# Tuning a nanobody against YhbY

The target is the ribosome assembly RNA-binding protein YhbY from Lactobacillaceae.

Target sequence: MQLTGKQKRYLRSQANTLSPIFSVGKNGLTQNWVDEIVLALAKRELVKISLQQSADETAKEVADFIEAHSDITVAQTIGRTVVLYLPAKEDKYKKISLDLAKI

Starting nanobody, numbered sequentially along the chain: EVQLVESGGGLVQPGGSLRLSCAASGFTFETSIISWVRQAPGKGLEWIGRIMILDRTKYNPSLKSLVTISRDNSKNTLYLQMNSLRAEDTATYYCAKAADRPRPSYRYLYFDYWGQGTTVTVSS

Here is the predicted structure of the unmutated complex.
Amino acid sequence: MQLTGKQKRYLRSQANTLSPIFSVGKNGLTQNWVDEIVLALAKRELVKISLQQSADETAKEVADFIEAHSDITVAQTIGRTVVLYLPAKEDKYKKISLDLAKI
Amino acid sequence: EVQLVESGGGLVQPGGSLRLSCAASGFTFETSIISWVRQAPGKGLEWIGRIMILDRTKYNPSLKSLVTISRDNSKNTLYLQMNSLRAEDTATYYCAKAADRPRPSYRYLYFDYWGQGTTVTVSS
Repeated sequence: MQLTGKQKRYLRSQANTLSPIFSVGKNGLTQNWVDEIVLALAKRELVKISLQQSADETAKEVADFIEAHSDITVAQTIGRTVVLYLPAKEDKYKKISLDLAKI
Repeated sequence: EVQLVESGGGLVQPGGSLRLSCAASGFTFETSIISWVRQAPGKGLEWIGRIMILDRTKYNPSLKSLVTISRDNSKNTLYLQMNSLRAEDTATYYCAKAADRPRPSYRYLYFDYWGQGTTVTVSS
């Protein structure tokens, strides 16, 4: 999904209040880990992940892996955090995606 | 062992439609990333699109309006619906399973198992 700069700015503002609910540590990146994120995003639409000090990957490598192994949109990579967006398909979970459609 | 078998190819007239199937076994079908890829005679491989967990799809932008990828998890079968077929759609069509493990480059999705292909010929 391609986002405008205004839409990315909105997502980043919404993400400021989020605590990371996924992390990357010494065990690295796997498809199962990405799948867990997709399942979470299907209801949340926006999540934040963090890179633990033990992670060997950079935030860009994490973002690249997620985009290659899913249809998740990376809204931000800053420092050791990555903000992830995926619009929900079920109407009852569409919140952020409805806001983005107005921008 | 992982197996992928494509079927449904054949001769079709321009403007026609065709649905290809890919029967899969030997892996967790409903969560795996599986792509459709085609190769026209004398040409390189062209990625068509893929299906992912929760049946989410991603398409080659140049083909997005012409194709639909779906799967039936109860039959372990992936489908490619093609519409408004043209002569340039003549190709061998393959399904391919993405590798489950990390690869040296994080930017690309790698495919470790391929079917033998099914041939589509679009001709009057």

Nothing here is measured in a lab: the structures are predicted, and every effect is judged by computation from the modelled interface.

## 1. Arg107→Ile

The starting nanobody is our first template. Its Arg107, in CDR3, rests against Asp64 on a target helix. The prediction is that Arg107→Ile may render the nanobody less potent at binding than the template, so arginine stays.

Isoleucine touches the target's Asp64 and Phe65 and makes a backbone hydrogen bond to its His69, but binder Tyr106 loses target Leu29 and Glu57. A positive side chain probably suits the acidic Asp64 better than a hydrocarbon does.

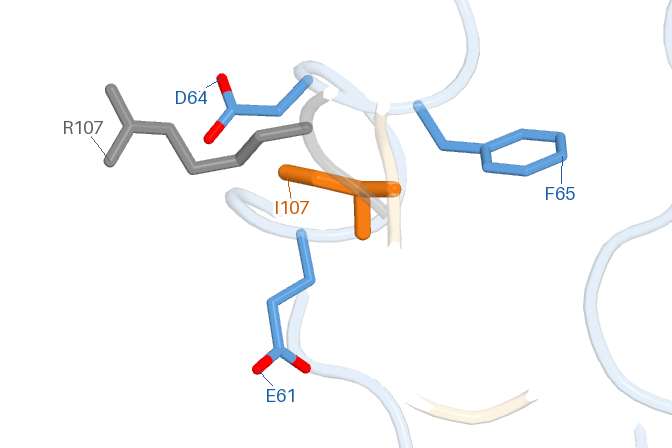
Arg107→Ile, with the old side chain (gray) overlaid on the new (orange) beside target Glu61, Asp64 and Phe65 (blue). These views use one predicted model apiece and draw its polar contacts as dashes; the description keeps to bonds found in a majority of the models.

## 2. Ile53→Lys

In CDR2, Ile53 lies against Asp35, Val38 and Leu39 on another target helix. Ile53→Lys: a far worse predicted binder, and the template stands.

The mutant cannot be placed reliably on the target. Although lysine might pair with Asp35, it probably costs too much to bury a charge against valine and leucine.

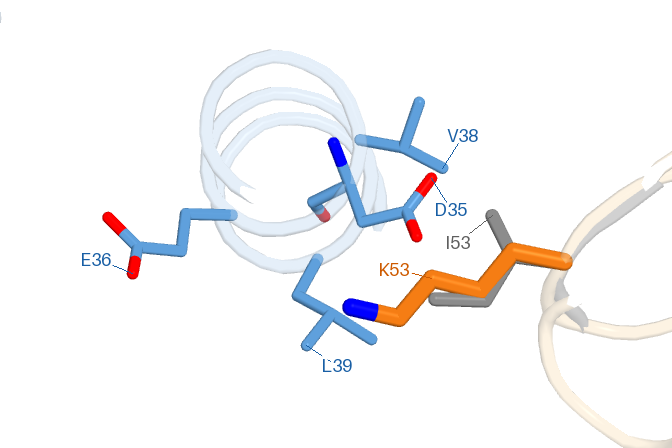
Ile53→Lys, laid onto the template's pose, with target Asp35, Val38 and Leu39.

## 3. Leu109→Asn

Leu109 of CDR3 leans on the target's helical His69. The Leu109→Asn mutant is expected to lose a great deal of affinity and is dropped.

No dependable complex emerges. Asparagine is close to leucine in size but polar, which suggests that the histidine ring needs a nonpolar partner here.

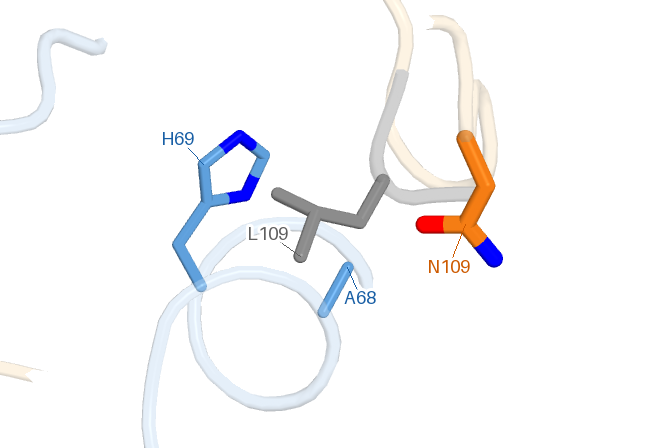
Leu109→Asn beside target Ala68 and His69.

## 4. Tyr106→Ile

Tyr106 in CDR3 spans the target's Leu29, Glu57, Glu61 and Phe65, and shares a backbone hydrogen bond with Phe65. Applied to the template, Tyr106→Ile is predicted to favor binding, and this mutant becomes the new template.

Isoleucine itself touches only Glu61, but other contacts shift. Binder Pro104 now meets target Phe65, while binder Asp55 and Lys58 gain hydrogen bonds to target Lys89 and Glu67, respectively. Some contacts go, including that of binder Ile33 with target His69. The smaller side chain may let the loop settle more comfortably, so a residue's own contacts can be a poor guide to its value.

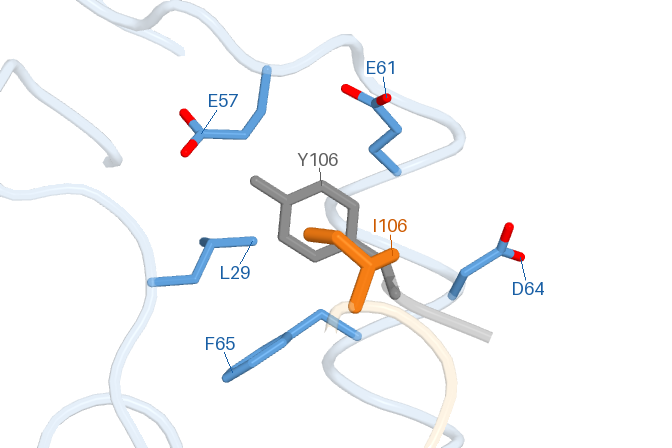
Tyr106→Ile among target Leu29, Glu57, Glu61 and Phe65.

## 5. Ala98→Gly

Ala98, near the start of CDR3, has no lasting contact with the target. By prediction, Ala98→Gly may leave the nanobody far less potent at binding than the template, so alanine is kept.

Glycine makes no lasting contact either, and backbone hydrogen bonds vanish from binder Asp55 to target Lys89 and from binder Ser105 to target His69. Direct contacts cannot explain this; perhaps flexible glycine loosens the base of the loop.

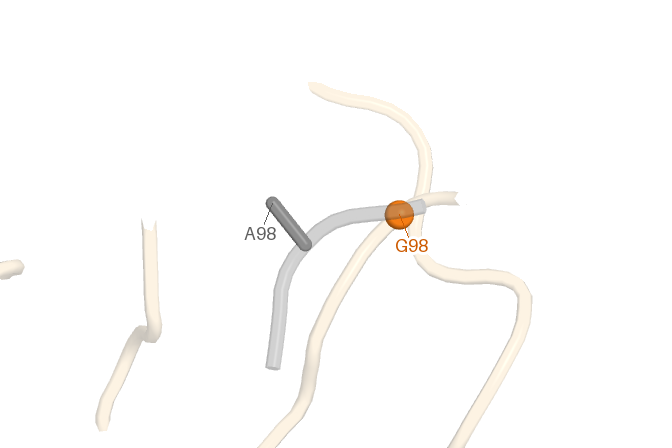
Ala98→Gly, with no target residue near enough to draw.

## 6. Ser105→Tyr

Ser105 in CDR3 hydrogen-bonds through its backbone to target His69. Ser105→Tyr: a much poorer binder in the model, and it is set aside.

Tyrosine finds no stable partner, and binder Ile106 leaves target Glu61. Even a backbone bond can depend on the side chain, here probably because a bulky ring changes how the loop sits.

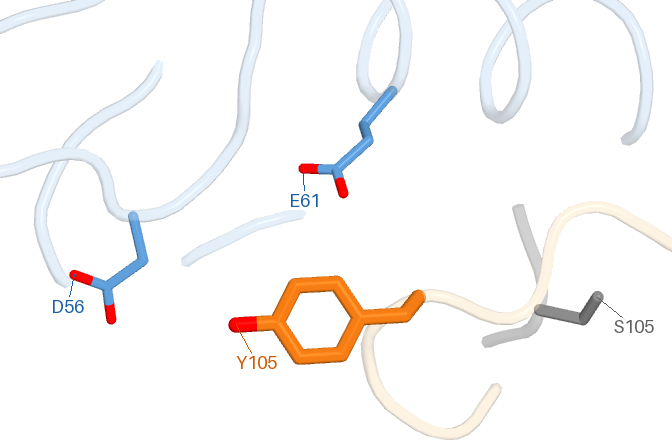
Ser105→Tyr, overlaid in the mutant's pose, near target Asp56 and Glu61.

## 7. Arg50→Phe

Arg50 of CDR2 hydrogen-bonds to the backbone of target Ala68 and Ser70, where a helix ends. The Arg50→Phe mutant is predicted to lose affinity, leaving the template unchanged.

The ring rests on Ser70 but cannot donate those bonds. Binder Lys58 gains a bond to Ser70, while binder Met52 and Pro104 lose target Asp71 and Phe65, respectively. The exposed carbonyls at a helix end likely prefer a positively charged donor.

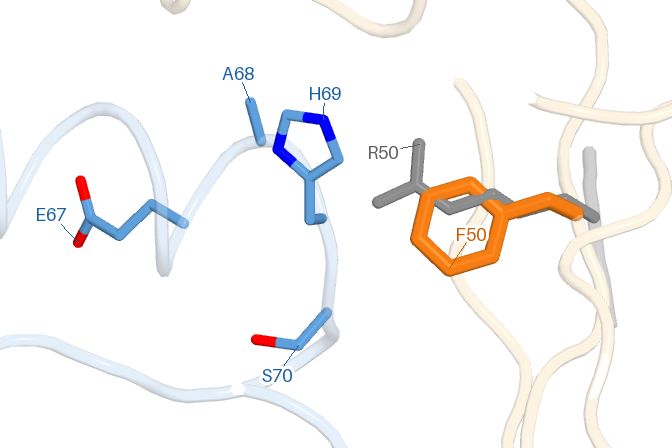
Arg50→Phe beside target Glu67, Ala68, His69 and Ser70.

## 8. Leu109→Asp

Binder Leu109 still sits against target His69. Applied to the template, Leu109→Asp strongly disfavors modelled binding and is not kept.

Aspartate holds no steady contact, binder Ile106 loses target Glu61, and the salt bridge from binder Arg107 to target Asp64 breaks. A carboxylate is costly to strip of water, which probably makes it a poor fit for this packing site.

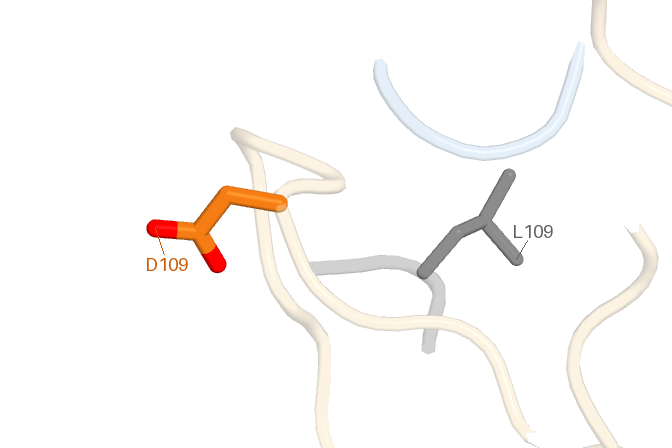
Leu109→Asp, overlaid in the mutant's pose, with no target residue in drawing range.

## 9. Leu109→Phe

The same leucine, against target His69, now becomes an aromatic residue. Leu109→Phe may, as computed, render the nanobody far less potent at binding than the template, which is retained.

The model finds no convincing arrangement for the pair. Being hydrophobic is apparently not enough, and the ring may be too large or too rigid.

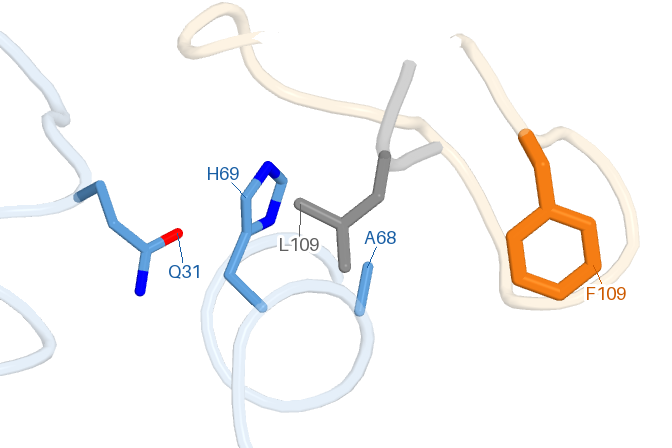
Leu109→Phe, laid onto the template's pose, with target Gln31, Ala68 and His69.

## 10. Ile106→Ala

Binder Ile106 contacts Glu61 on the target helix. Ile106→Ala: a far weaker predicted binder, so isoleucine remains.

Alanine only grazes target His69. Binder Pro102 moves onto target Phe65 and His69, while binder Pro104 and Ser105 lose their hold on them. A methyl group seems too small to keep the loop in register.

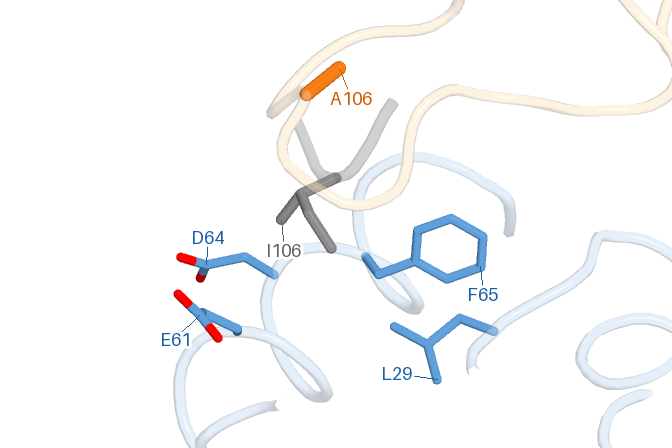
Ile106→Ala with target Leu29, Glu61, Asp64 and Phe65.

## 11. Arg107→Phe

In the present template, Arg107 forms a salt bridge with target Asp64. The Arg107→Phe mutant is expected to lose affinity heavily and is discarded.

Phenylalanine reaches the target's Leu29, Glu61 and Phe65, but the salt bridge is gone, and binder Pro104, Ser105 and Ile106 all lose contacts. The ring appears to compete with its neighbors for the same surface. As with isoleucine here, added packing does not seem to replace the charge.

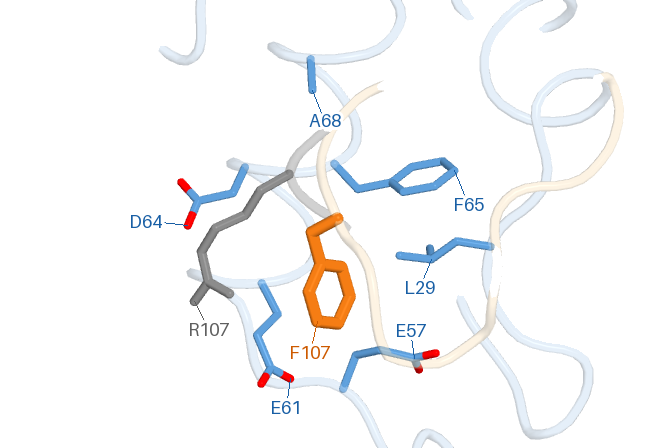
Arg107→Phe among target Leu29, Glu61, Asp64 and Phe65.

## 12. Leu109→Ile

Binder Leu109, the partner of target His69, is exchanged for its isomer. Applied to the template, Leu109→Ile favors predicted binding, and it joins Ile106 in the new template.

Isoleucine keeps the His69 contact, and binder Ile106 now reaches target Phe65 too. Binder Lys58 takes over from Arg50 in bonding to the target's Ser70 backbone, although binder Arg107 comes near the like-charged target Lys60. Branching closer to the backbone may seat the loop better while preserving size and hydrophobicity.

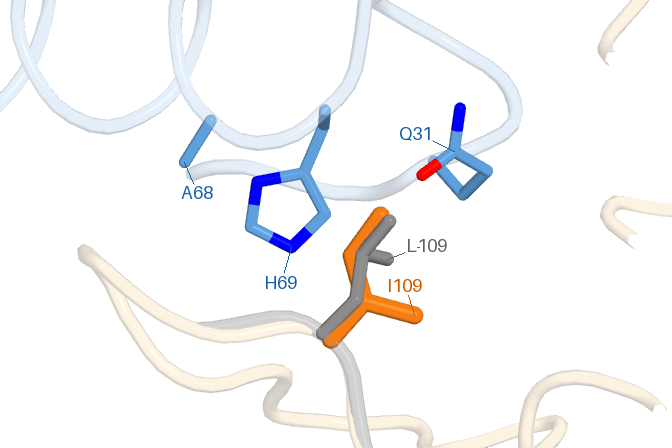
Leu109→Ile beside target Gln31, Ala68 and His69.

## 13. Ser105→Tyr

On the updated template, the backbone of Ser105 still bonds to target His69. The model suggests that Ser105→Tyr may again make the nanobody far less potent at binding, so serine stays.

This time tyrosine lies against target Glu57 and Glu61, but the His69 bond is lost, and binder Pro104 and Ile106 both leave target Phe65. In both backgrounds, the ring seems to displace the loop.

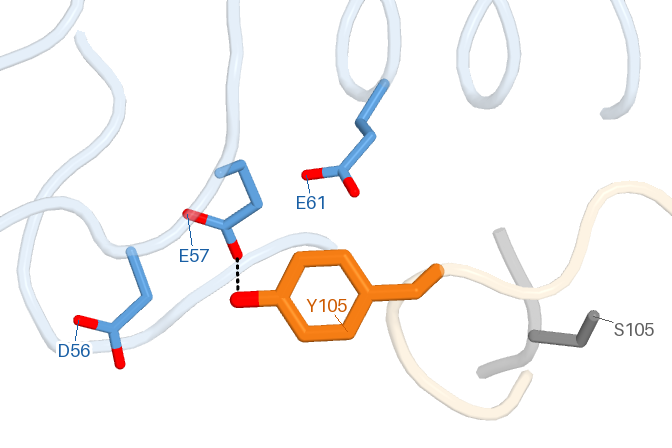
Ser105→Tyr, overlaid in the mutant's pose, with target Asp56, Glu57 and Glu61.

## 14. Arg56→Tyr

Arg56 in CDR2 lies along the target's Asp71, Leu86 and Lys89, forming a salt bridge with Asp71 and a hydrogen bond to the backbone of target Pro87. Arg56→Tyr: a much worse binder by prediction, and it is not carried forward.

Tyrosine keeps the packing and adds target Val38, yet makes neither polar interaction. Binder Arg50 pairs with Asp71 instead and gives up its bond to target Ala68. Arginine's charged tip probably matters more here than bulk alone.

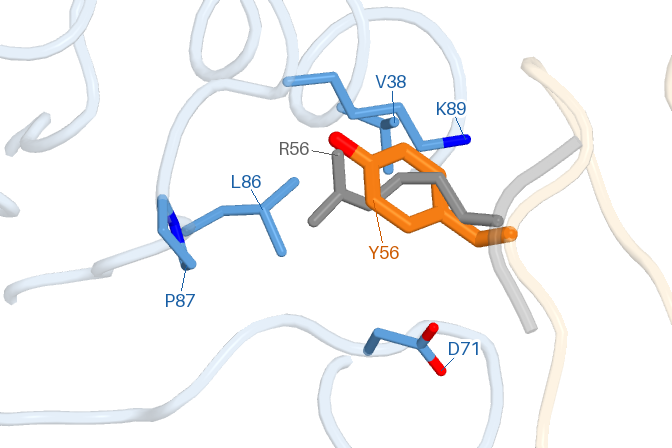
Arg56→Tyr among target Val38, Asp71, Leu86, Pro87 and Lys89.

## 15. Ile106→Ser

Binder Ile106 now covers both Glu61 and Phe65 of the target. The Ile106→Ser mutant is computed to lose a great deal of affinity, so the template holds.

Serine makes no persistent contact, and binder Pro104 and Ser105 release target Phe65 and His69, respectively. Taken with alanine and tyrosine, this points to a medium-sized hydrophobic side chain.

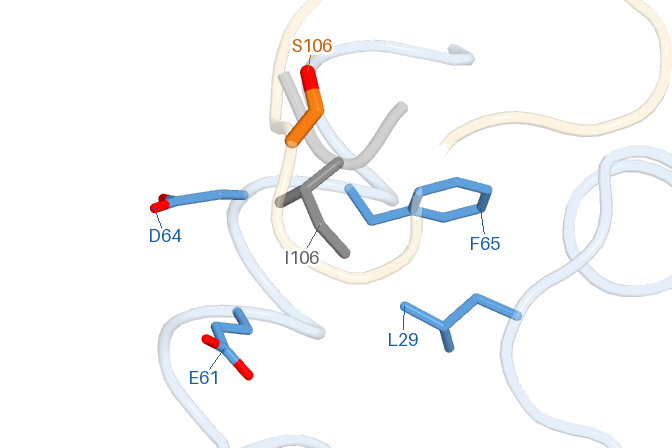
Ile106→Ser with target Leu29, Glu61, Asp64 and Phe65.

## 16. Ile109→Asn

Binder Ile109 presses against target His69. Applied to the template, Ile109→Asn is predicted to disfavor binding sharply, and isoleucine is retained.

No trustworthy placement is found, so there are no new contacts to read. The result echoes Leu109→Asn and supports the need for a nonpolar surface.

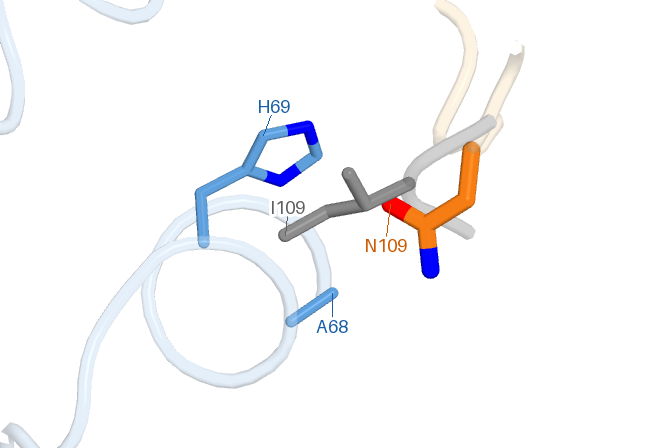
Ile109→Asn beside target Ala68 and His69.

## 17. Ser105→Gly

Binder Ser105, bonded by its backbone to target His69, now gives up its side chain. In the model, Ser105→Gly may render the nanobody far less potent at binding than the template, and it is rejected.

Glycine has no stable contact, and binder Pro102 replaces Pro104 on target Phe65. Since tyrosine also fares badly, serine may be small enough to fit while restraining the backbone more than glycine can.

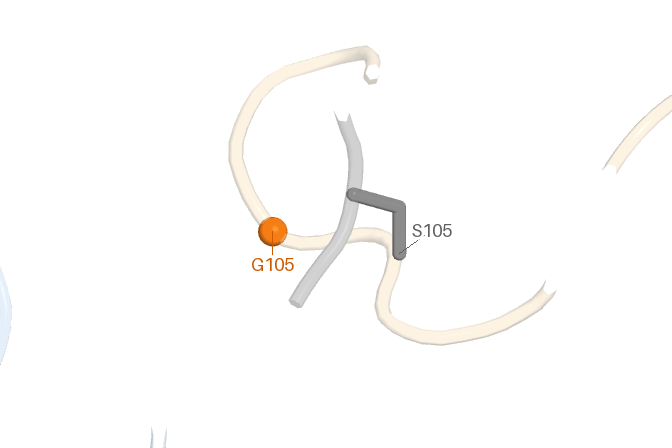
Ser105→Gly, overlaid in the mutant's pose, with no target residue close enough to show.

## 18. Arg50→Thr

In this template, Arg50 hydrogen-bonds to the backbone of target Ala68. Arg50→Thr: a far worse binder as modelled, so arginine is kept.

The mutant's position on the target is uncertain. Threonine can donate a hydrogen bond but is uncharged and probably too short. Alongside phenylalanine, it suggests that both reach and polarity matter.

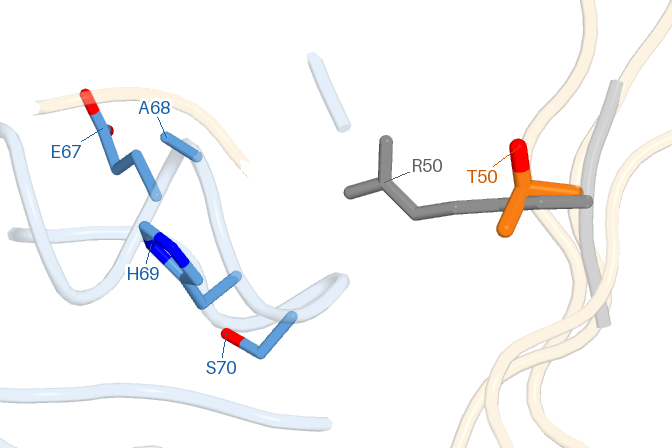
Arg50→Thr, laid onto the template's pose, with target Glu67, Ala68, His69 and Ser70.

## The resulting design

The best design overall carries Tyr106→Ile and Leu109→Ile. It is predicted to bind better than the starting nanobody, with a confidently modelled interface.

Final sequence: EVQLVESGGGLVQPGGSLRLSCAASGFTFETSIISWVRQAPGKGLEWIGRIMILDRTKYNPSLKSLVTISRDNSKNTLYLQMNSLRAEDTATYYCAKAADRPRPSIRYIYFDYWGQGTTVTVSS

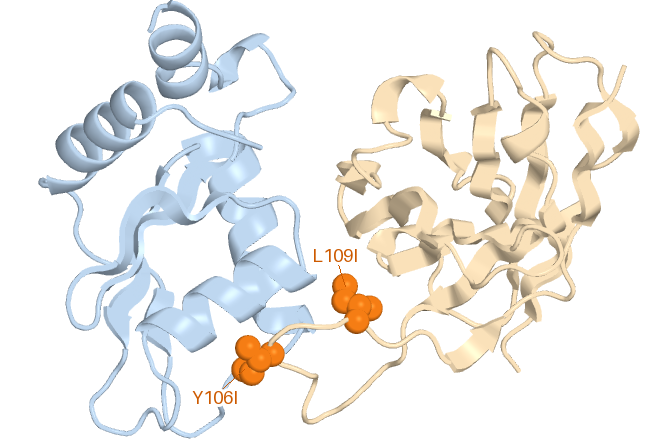
The whole final complex, with the target pale blue, the binder pale orange, and the substituted Ile106 and Ile109 side chains as orange spheres.

## What YhbY wants from a binder

In CDR2, the predictions favor long, positive hydrogen-bond donors: Arg50 at the target's helix end around Ala68, and Arg56 at its Asp71 and Pro87. They also favor hydrophobic Ile53 against target Val38 and Leu39. Binder Met52, Leu54, Asp55 and Lys58 add contacts, as do Ile33 in CDR1 and Pro104 in CDR3, but their preferences are untested.

In CDR3, the predictions favor medium-sized, branched hydrophobic residues, with Ile106 on target Glu61 and Phe65 and Ile109 on target His69. Arg107 supplies a positive charge opposite target Asp64, while the binder's small Ala98 and Ser105 appear to preserve the loop's shape.

The predictions argue against glycine at binder positions 98 or 105, tyrosine at 105, very small residues at 106, polar or aromatic residues at 109, lysine at 53, and uncharged replacements for the arginines at 50, 56 and 107. Extra packing by one side chain does not appear to pay when it costs a salt bridge or unseats its neighbors.